# Variants of a minibinder against a family I36 peptidase inhibitor

The target is a family I36 peptidase inhibitor from Actinomadura.

Target sequence: MRRTQIIGGALVGAAVLGAVPAGTAAWADGPDTRRQACWTDAKIDGRQWVRTFDKAFANPNYLKCGSPVGYLYQGENYVYCKKWGQEYDGKYGTNHWWLYTDLDQGAKRGWVSAYFLTGPGNGDDKAVDVNGKTIRTCSKVY

Starting binder sequence: QRLSPKRRIRATIDRVARRASGPAAERYYAAGEEIEEHIDDISVEEALAIARRLLTPEDFERLLRELRQ

Predicted starting complex, target first:
């Protein structure tokens, strides 16, 4: 168990902070910076229609954390808004925009890389809808 | 391909953000977002001003050091 790892001297949380391991390892109900960073939702203000060229995985967040929580199927889809986050580097280019949307499989909603959009700019950090209009940036994230 | 000065700032922000964690990473990505939304309409000086406003002094100085590379 990595929790048995002793970091440096005994003072490194071994004694007084012994009770801390329970708090640091456990807590699900209080604020947890890793949990907040790994699962984020966005205010839904409208939708814009897009097309995706392949099955796209979705993350719980647009930052570097977590693992996929569902999928958006290839074809006609809609998205609610975008956030600039971790780079997705695929066969046809790279993109830092993540699209908040309802998923076809898995969790109800998640963040899909704009890399999966059909059209110009997939590898040039663009995120445009089927009408060529820039996808709106999320007004608020939670 | 040769990157414009503004796009080099964006690329550098992404590079430092990938190495950062927690609040620092979030601040770097917020700066990149605002710069990218305006990339075609702002000067290099304006892009750096955005980064300076959204980053802590320490994170901004790190960005400047990375830009020199």
């Amino acid at each position: 168990m990595r929790r048995t790892q002793i970091i440096g001297g005994a003072l490194v949380g071994a004694a007084v902070l012994g009770a801390v391991p329970a708090g640091t390892a456990a807590w699900a109900d209080g604020p947890d910076t890793r949990r907040q960073a790994c699962w984020t939702d966005a205010k839904i203000d409208g939708r814009q229609w897009v097309r995706t060229f392949d099955k796209a995985f979705a993350n719980p967040n647009y930052l570097k954390c977590g693992s996929p929580v569902g999928y958006l199927y290839q074809g006609e889809n809609y998205v609610y808004c975008k956030k600039w986050g971790q780079e997705y580097d695929g066969k046809y280019g790279t993109n830092h925009w993540w699209l908040y949307t309802d998923l076809d499989q898995g969790a109800k909603r998640g963040w899909v890389s704009a890399y999966f959009l059909t059209g110009p700019g997939n590898g040039d950090d663009k995120a445009v809808d089927v009408n060529g209009k820039t996808i709106r940036t999320c007004s608020k994230v939670y | 391909q040769r990157l414009s000065p503004k796009r080099r700032i964006r690329a550098t922000i992404d590079r430092v953000a990938r190495r950062a964690s927690g609040p620092a990473a979030e601040r770097y990505y917020a700066a990149g977002e605002e710069i990218e939304e305006h990339i075609d309409d702002i000067s290099v000086e304006e892009a750096l001003a955005i980064a300076r406003r959204l980053l802590t002094p320490e994170d901004f100085e790190r960005l400047l050091r990375e830009l020199r590379q």

All structures and outcomes here are computed predictions, and none has been confirmed by experiment.

## D14→S

As far as predicted binding goes, D14→S in the binder's first helix is highly beneficial. The aspartate lies against target H96, close to the like charge of target E87. Serine keeps the H96 contact and adds a hydrogen bond to it, so the gain probably combines that bond with relief of repulsion. This variant becomes the incumbent, the design on which further changes are made.

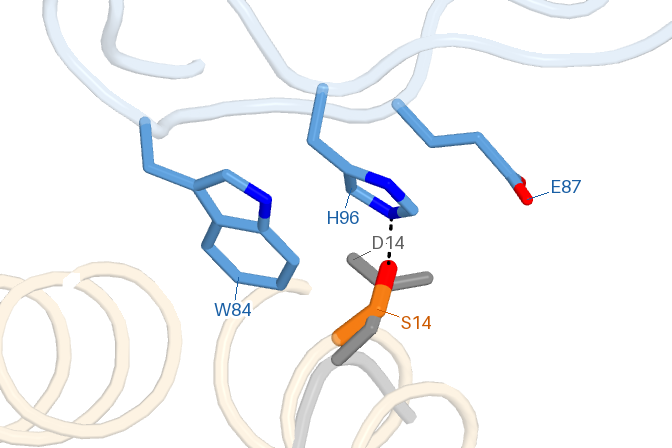
D14→S, with the old side chain in gray, the new one in orange, and target W84, E87 and H96 in blue. Each close-up shows one of several predicted models, with close polar atoms joined by dashes; a bond that most other predictions lack is treated as absent in the text.

## R18→Q

With R18→Q in the first helix, the binder is predicted to hold the target less firmly. Arginine forms a salt bridge with target E87, whereas neutral glutamine offers only a hydrogen bond, which suggests that the charge contributes. R18 stays.

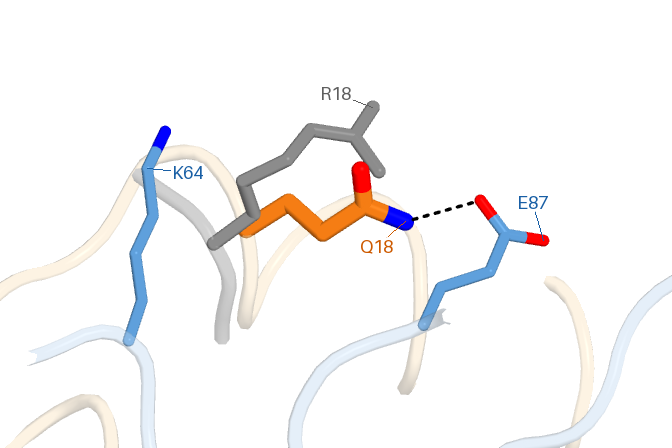
R18→Q beside target K64 and E87.

## R10→L

Introduced into the first helix, R10→L improves the computed affinity. Arginine rests on target W84 and D125 and pairs with the latter's charge, while leucine contacts W84 alone. A nonpolar fit against the indole ring appears to outweigh the lost salt bridge, and the change is carried forward.

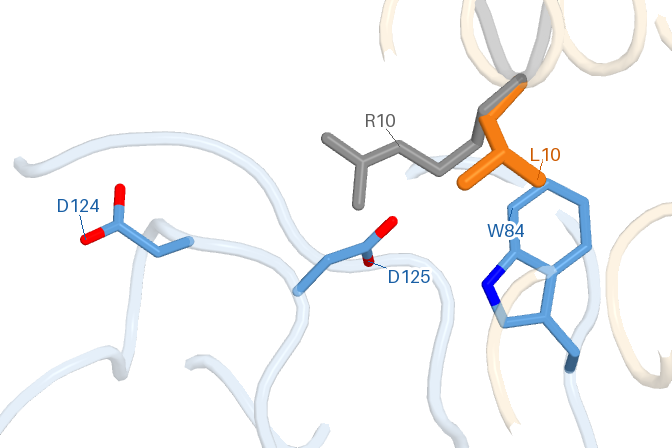
R10→L with target W84, D124 and D125.

## Y29→D

The Y29→D form of the binder is modelled to grip the target far less tightly. From the second helix, tyrosine spreads across target L63, W84, G85 and Q86. The variant cannot be placed reliably, plausibly because a short, charged side chain cannot cover that surface. Y29 is retained.

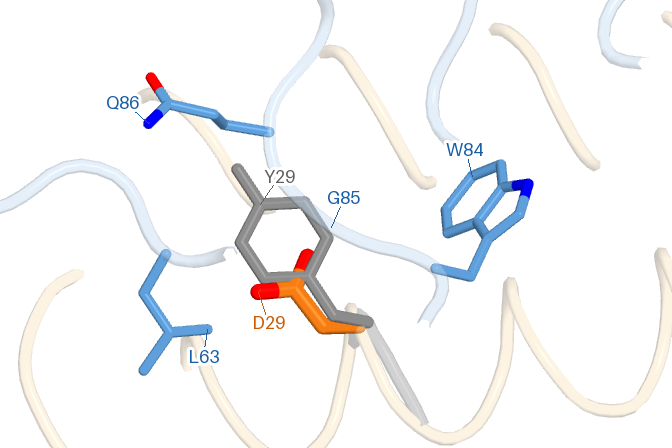
Y29→D overlaid on the incumbent's pose, with target L63, W84, G85 and Q86.

## G32→Y

G32→Y is expected to weaken binding greatly. This second-helix glycine only grazes target W84, and tyrosine leaves the complex without a dependable arrangement. There may be no room for a ring so near the tryptophan. The incumbent keeps G32.

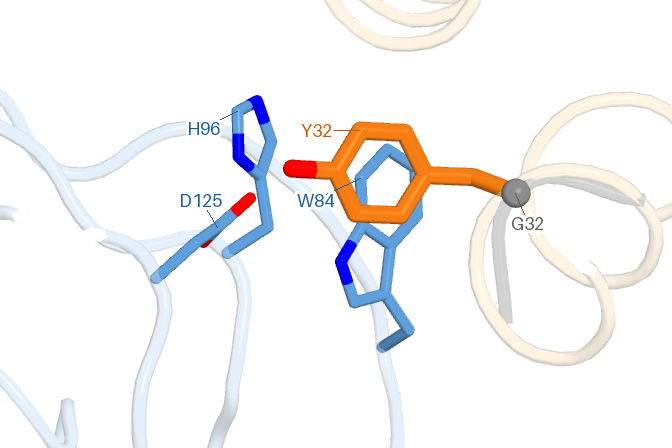
G32→Y overlaid on the incumbent's pose, with target W84, H96 and D125.

## E33→D

For predicted binding, E33→D in the second helix is severely detrimental. In the incumbent, glutamate contacts target K83, W84, W97 and T137, with a salt bridge to K83 and a hydrogen bond to the W84 backbone. Aspartate preserves both bonds but no longer reaches W97 or T137, and binder E37 also loses its W97 contact and its hydrogen bond to T137. Charge alone seems insufficient without glutamate's length, and E33 stays.

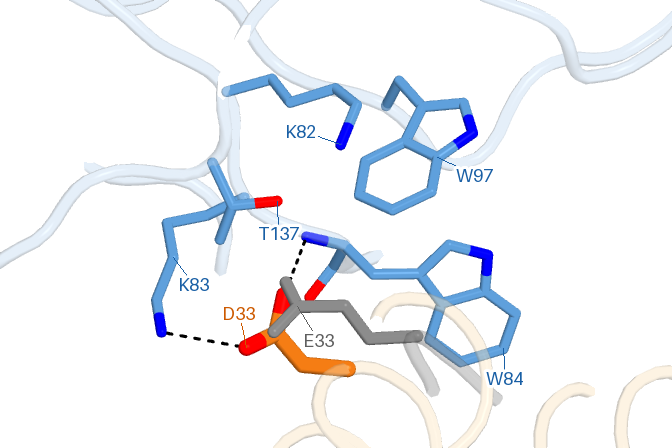
E33→D among target K83, W84, W97 and T137.

## S14→H

With S14→H, the modelled hold on the target is much weaker. Serine hydrogen-bonds to target H96, whereas the histidine variant has no trustworthy placement. The bulkier ring may crowd a site that suits a small polar group. S14 remains.

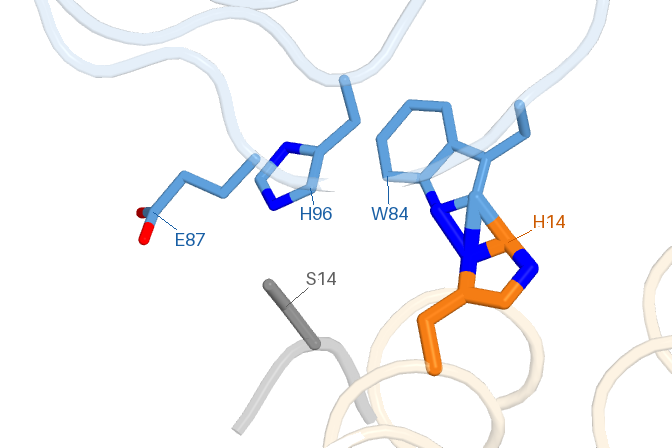
S14→H near target W84, E87 and H96.

## R19→H

Placed in the first helix, R19→H leaves the predicted affinity about the same. Both side chains merely brush target K64, so there is probably little interaction to gain or lose. The change is not adopted.

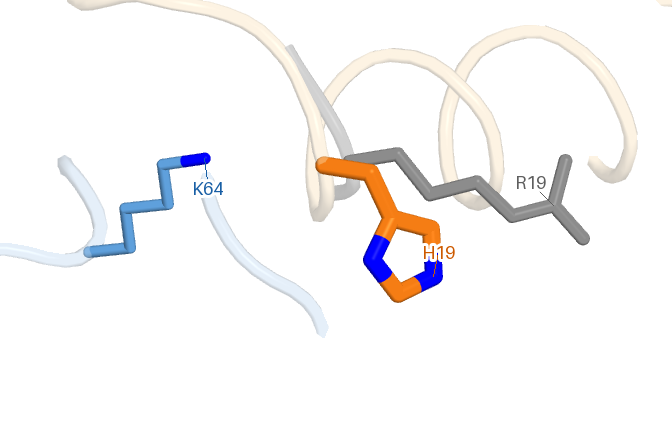
R19→H next to target K64.

## E33→T

The E33→T variant is predicted to grip the target less tightly. Threonine keeps the hydrogen bond to the target's W84 backbone and touches W97, but gives up the K83 salt bridge and the remaining packing. Binder E37 also loses contact with W97.

Elsewhere, binder R18 gains contact with target K64, and binder E26 meets and hydrogen-bonds to target Y62. These additions may explain why threonine costs less than aspartate. The incumbent stands.

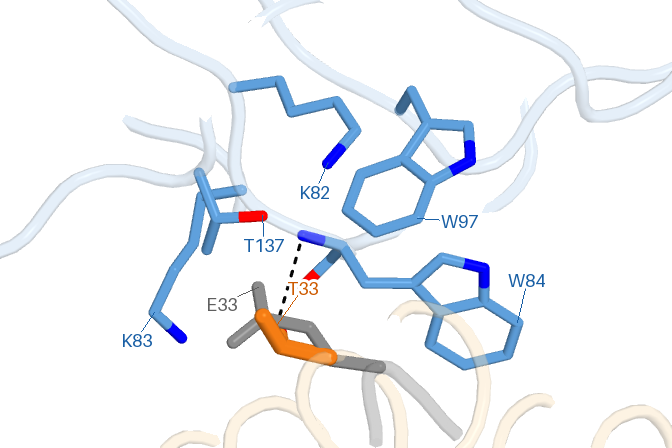
E33→T among target K83, W84, W97 and T137.

## E33→M

E33→M is expected to weaken binding sharply. Methionine has comparable reach but no carboxylate to pair with target K83 or accept the W84 backbone's hydrogen bond, and no reliable complex emerges. Length alone apparently does not suffice either, and the change is dropped.

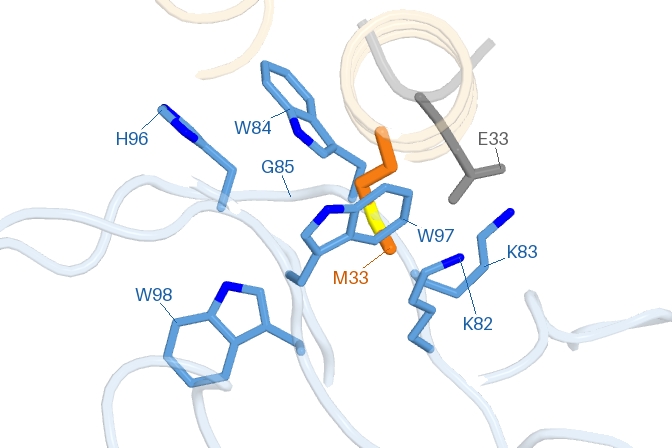
E33→M superimposed on the incumbent's pose, with target K83, W84 and W97.

## Y29→E

In terms of computed binding, Y29→E is very damaging. Tyrosine's broad contact with target L63 and W84 through Q86 gives way to an uncertain placement. Glutamate is longer than aspartate yet also fares badly, pointing to the missing ring or the added charge as the cause. Y29 stays.

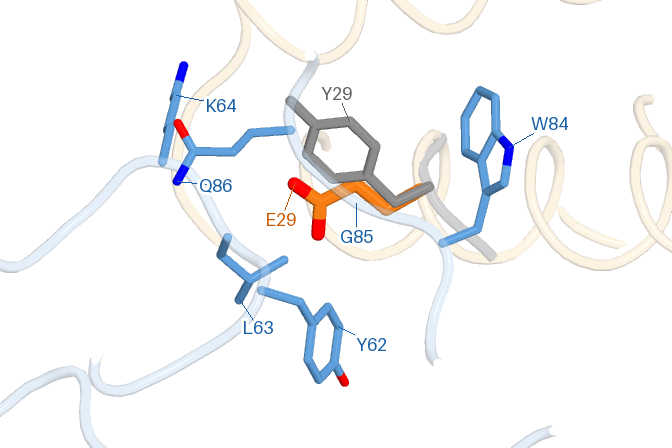
Y29→E superimposed on the incumbent's pose, with target L63, W84, G85 and Q86.

## E26→I

With E26→I in the second helix, the binder is predicted to hold the target far less firmly. Glutamate lies against target L63, which might seem a good partner for isoleucine, yet the variant has no well-defined binding mode. The contacts do not explain this loss. E26 is kept.

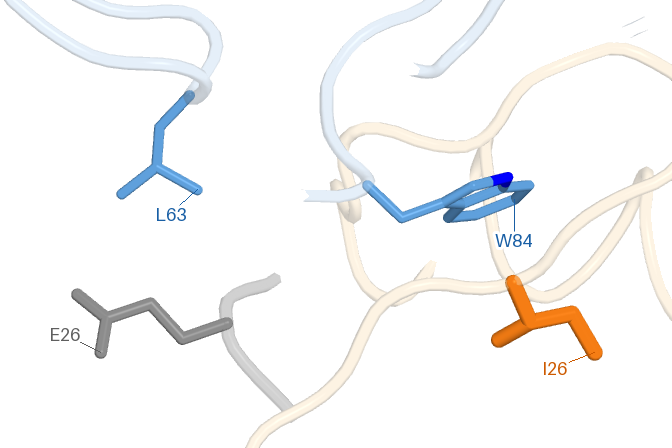
E26→I laid onto the incumbent's pose, with target L63 and W84.

## E36→N

Introduced into the second helix, E36→N roughly conserves the modelled affinity. Glutamate contacts target W84, W97 and D125, whose negative charge it shares. Asparagine removes that repulsion, keeps both tryptophan contacts and hydrogen-bonds to the side chain and backbone of D125. The cost of drawing a polar amide out of water may offset these advantages. The incumbent is unchanged.

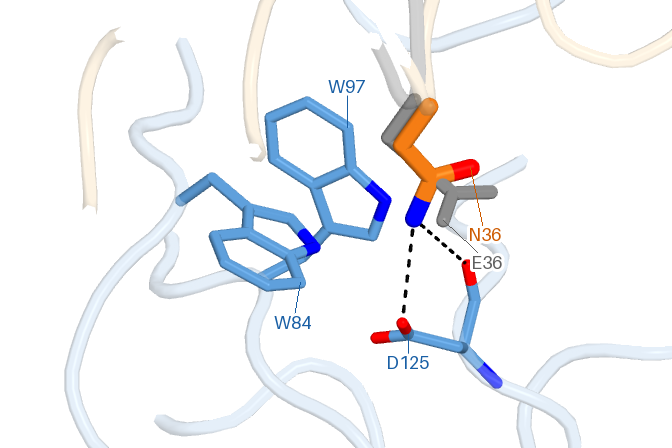
E36→N beside target W84, W97 and D125.

## E33→Y

The E33→Y form has a much looser predicted grip on the target. Tyrosine cannot reproduce glutamate's salt bridge to target K83, and its ring may be too large for the space by W84 and W97, although the variant's structure is too uncertain to confirm this. E33 remains.

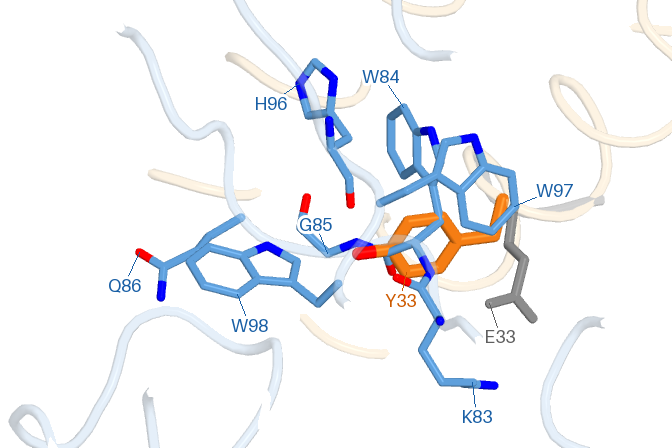
E33→Y laid onto the incumbent's pose, with target K83, W84 and W97.

## E36→I

E36→I is expected to improve binding. Isoleucine retains the contacts with target W84, W97 and D125 without bringing a negative charge near D125. Since asparagine also removes the charge and gains nothing, the benefit probably depends on nonpolar packing against the tryptophans. This variant becomes the incumbent.

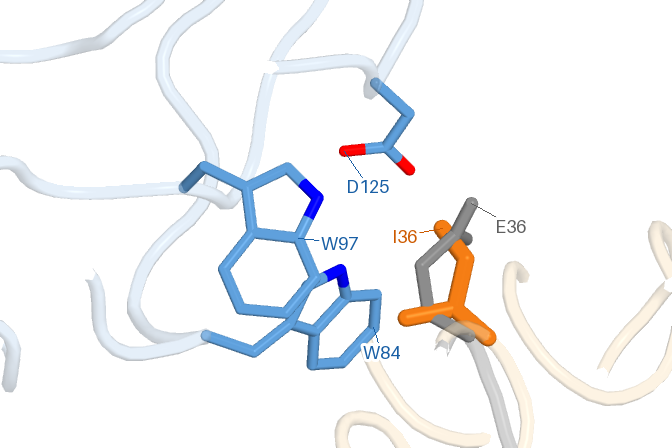
E36→I beside target W84, W97 and D125.

## Y29→H

As far as modelled binding goes, Y29→H is detrimental. Histidine still covers target L63, W84 and G85 but loses tyrosine's contact with Q86. The penalty is milder than for the acidic replacements, suggesting that a smaller ring does part of the job. Y29 is retained.

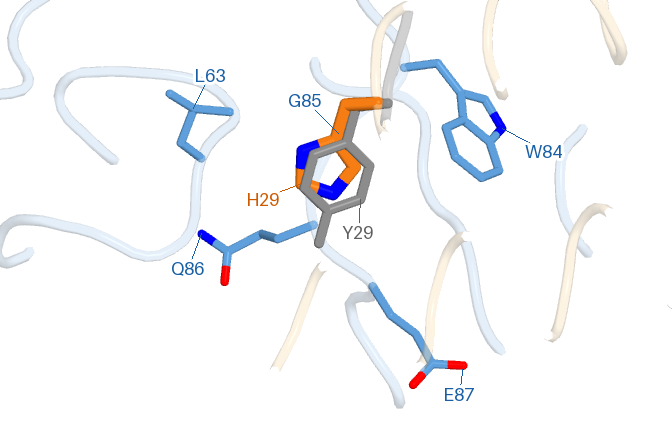
Y29→H with target L63, W84, G85 and Q86.

## E33→I

With E33→I, the computed hold on the target falls steeply. Glutamate bonds to target K83 and the W84 backbone, whereas the isoleucine variant finds no convincing position. Threonine, also branched, keeps the backbone bond and loses less, so the lack of a polar group is a likely cause. The change is discarded.

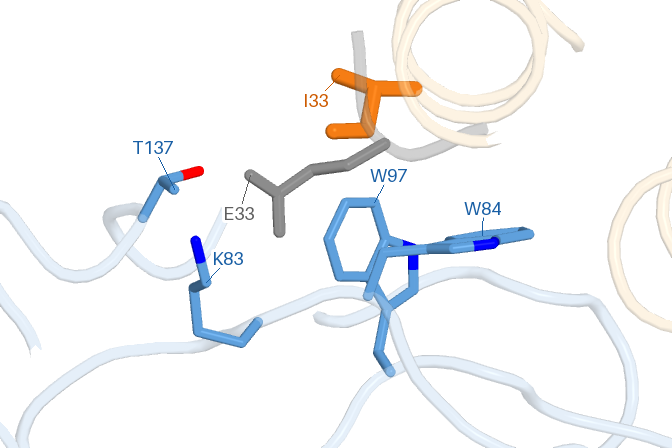
E33→I among target K83, W84, W97 and T137.

## L10→F

Introduced into the binder, L10→F severely compromises the predicted affinity. Leucine sits against target W84, while phenylalanine only skims W84 and D125. The rigid ring apparently cannot settle where leucine does, and L10 stays.

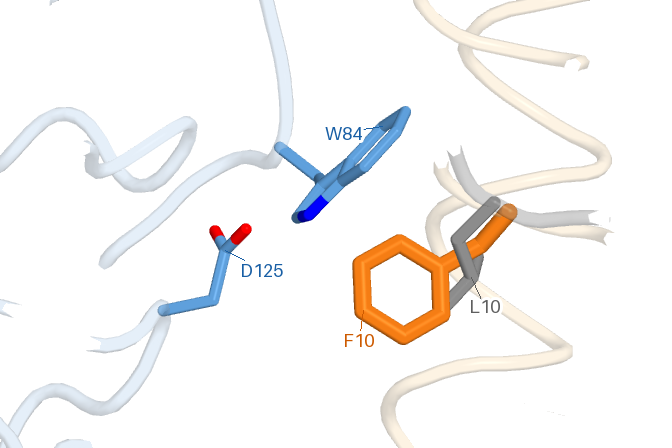
L10→F near target W84 and D125.

## R10→L, D14→S and E36→I together

The best design in the series carries these three changes. It is predicted to bind far better than the starting design, and its interface is modelled with confidence.

Final binder sequence: QRLSPKRRILATISRVARRASGPAAERYYAAGEEIIEHIDDISVEEALAIARRLLTPEDFERLLRELRQ

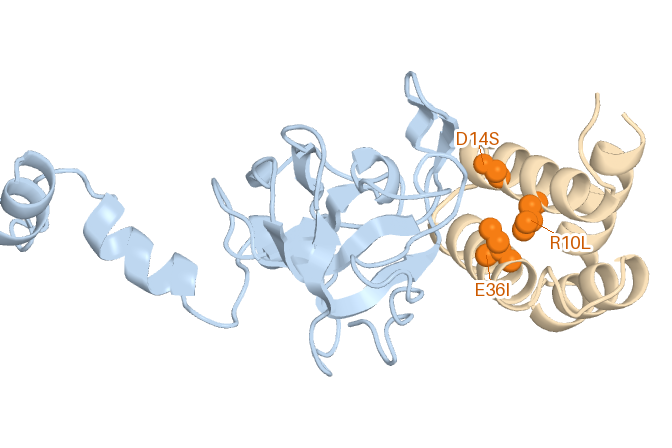
The whole final complex, with the target in pale blue, the binder in pale orange, and binder L10, S14 and I36 as orange spheres.

The predictions favor a binder that surrounds target W84 using positions 10, 29, 33 and 36. Leucine at 10 and isoleucine at 36 supply aliphatic packing, and tyrosine at 29 spans the surface from target L63 to Q86. Position 33 favors glutamate over every replacement tried, apparently because it combines reach with bonds to target K83 and the W84 backbone.

Around this core, a small, neutral hydrogen-bonding residue at binder position 14 suits target H96. Binder E26 rests on target L63, and binder E37 engages target W97 and T137 and, in the final design, forms a salt bridge with K82. Arginine is preferred to glutamine at 18, although its salt bridge to target E87 is not among the final contacts.

The predictions disfavor aromatic rings at binder positions 10, 14 and 32, acidic residues at 14 and 29, and isoleucine at 26. Added hydrophobicity appears to help only where its shape fits and it does not displace the polar bonds made by E33.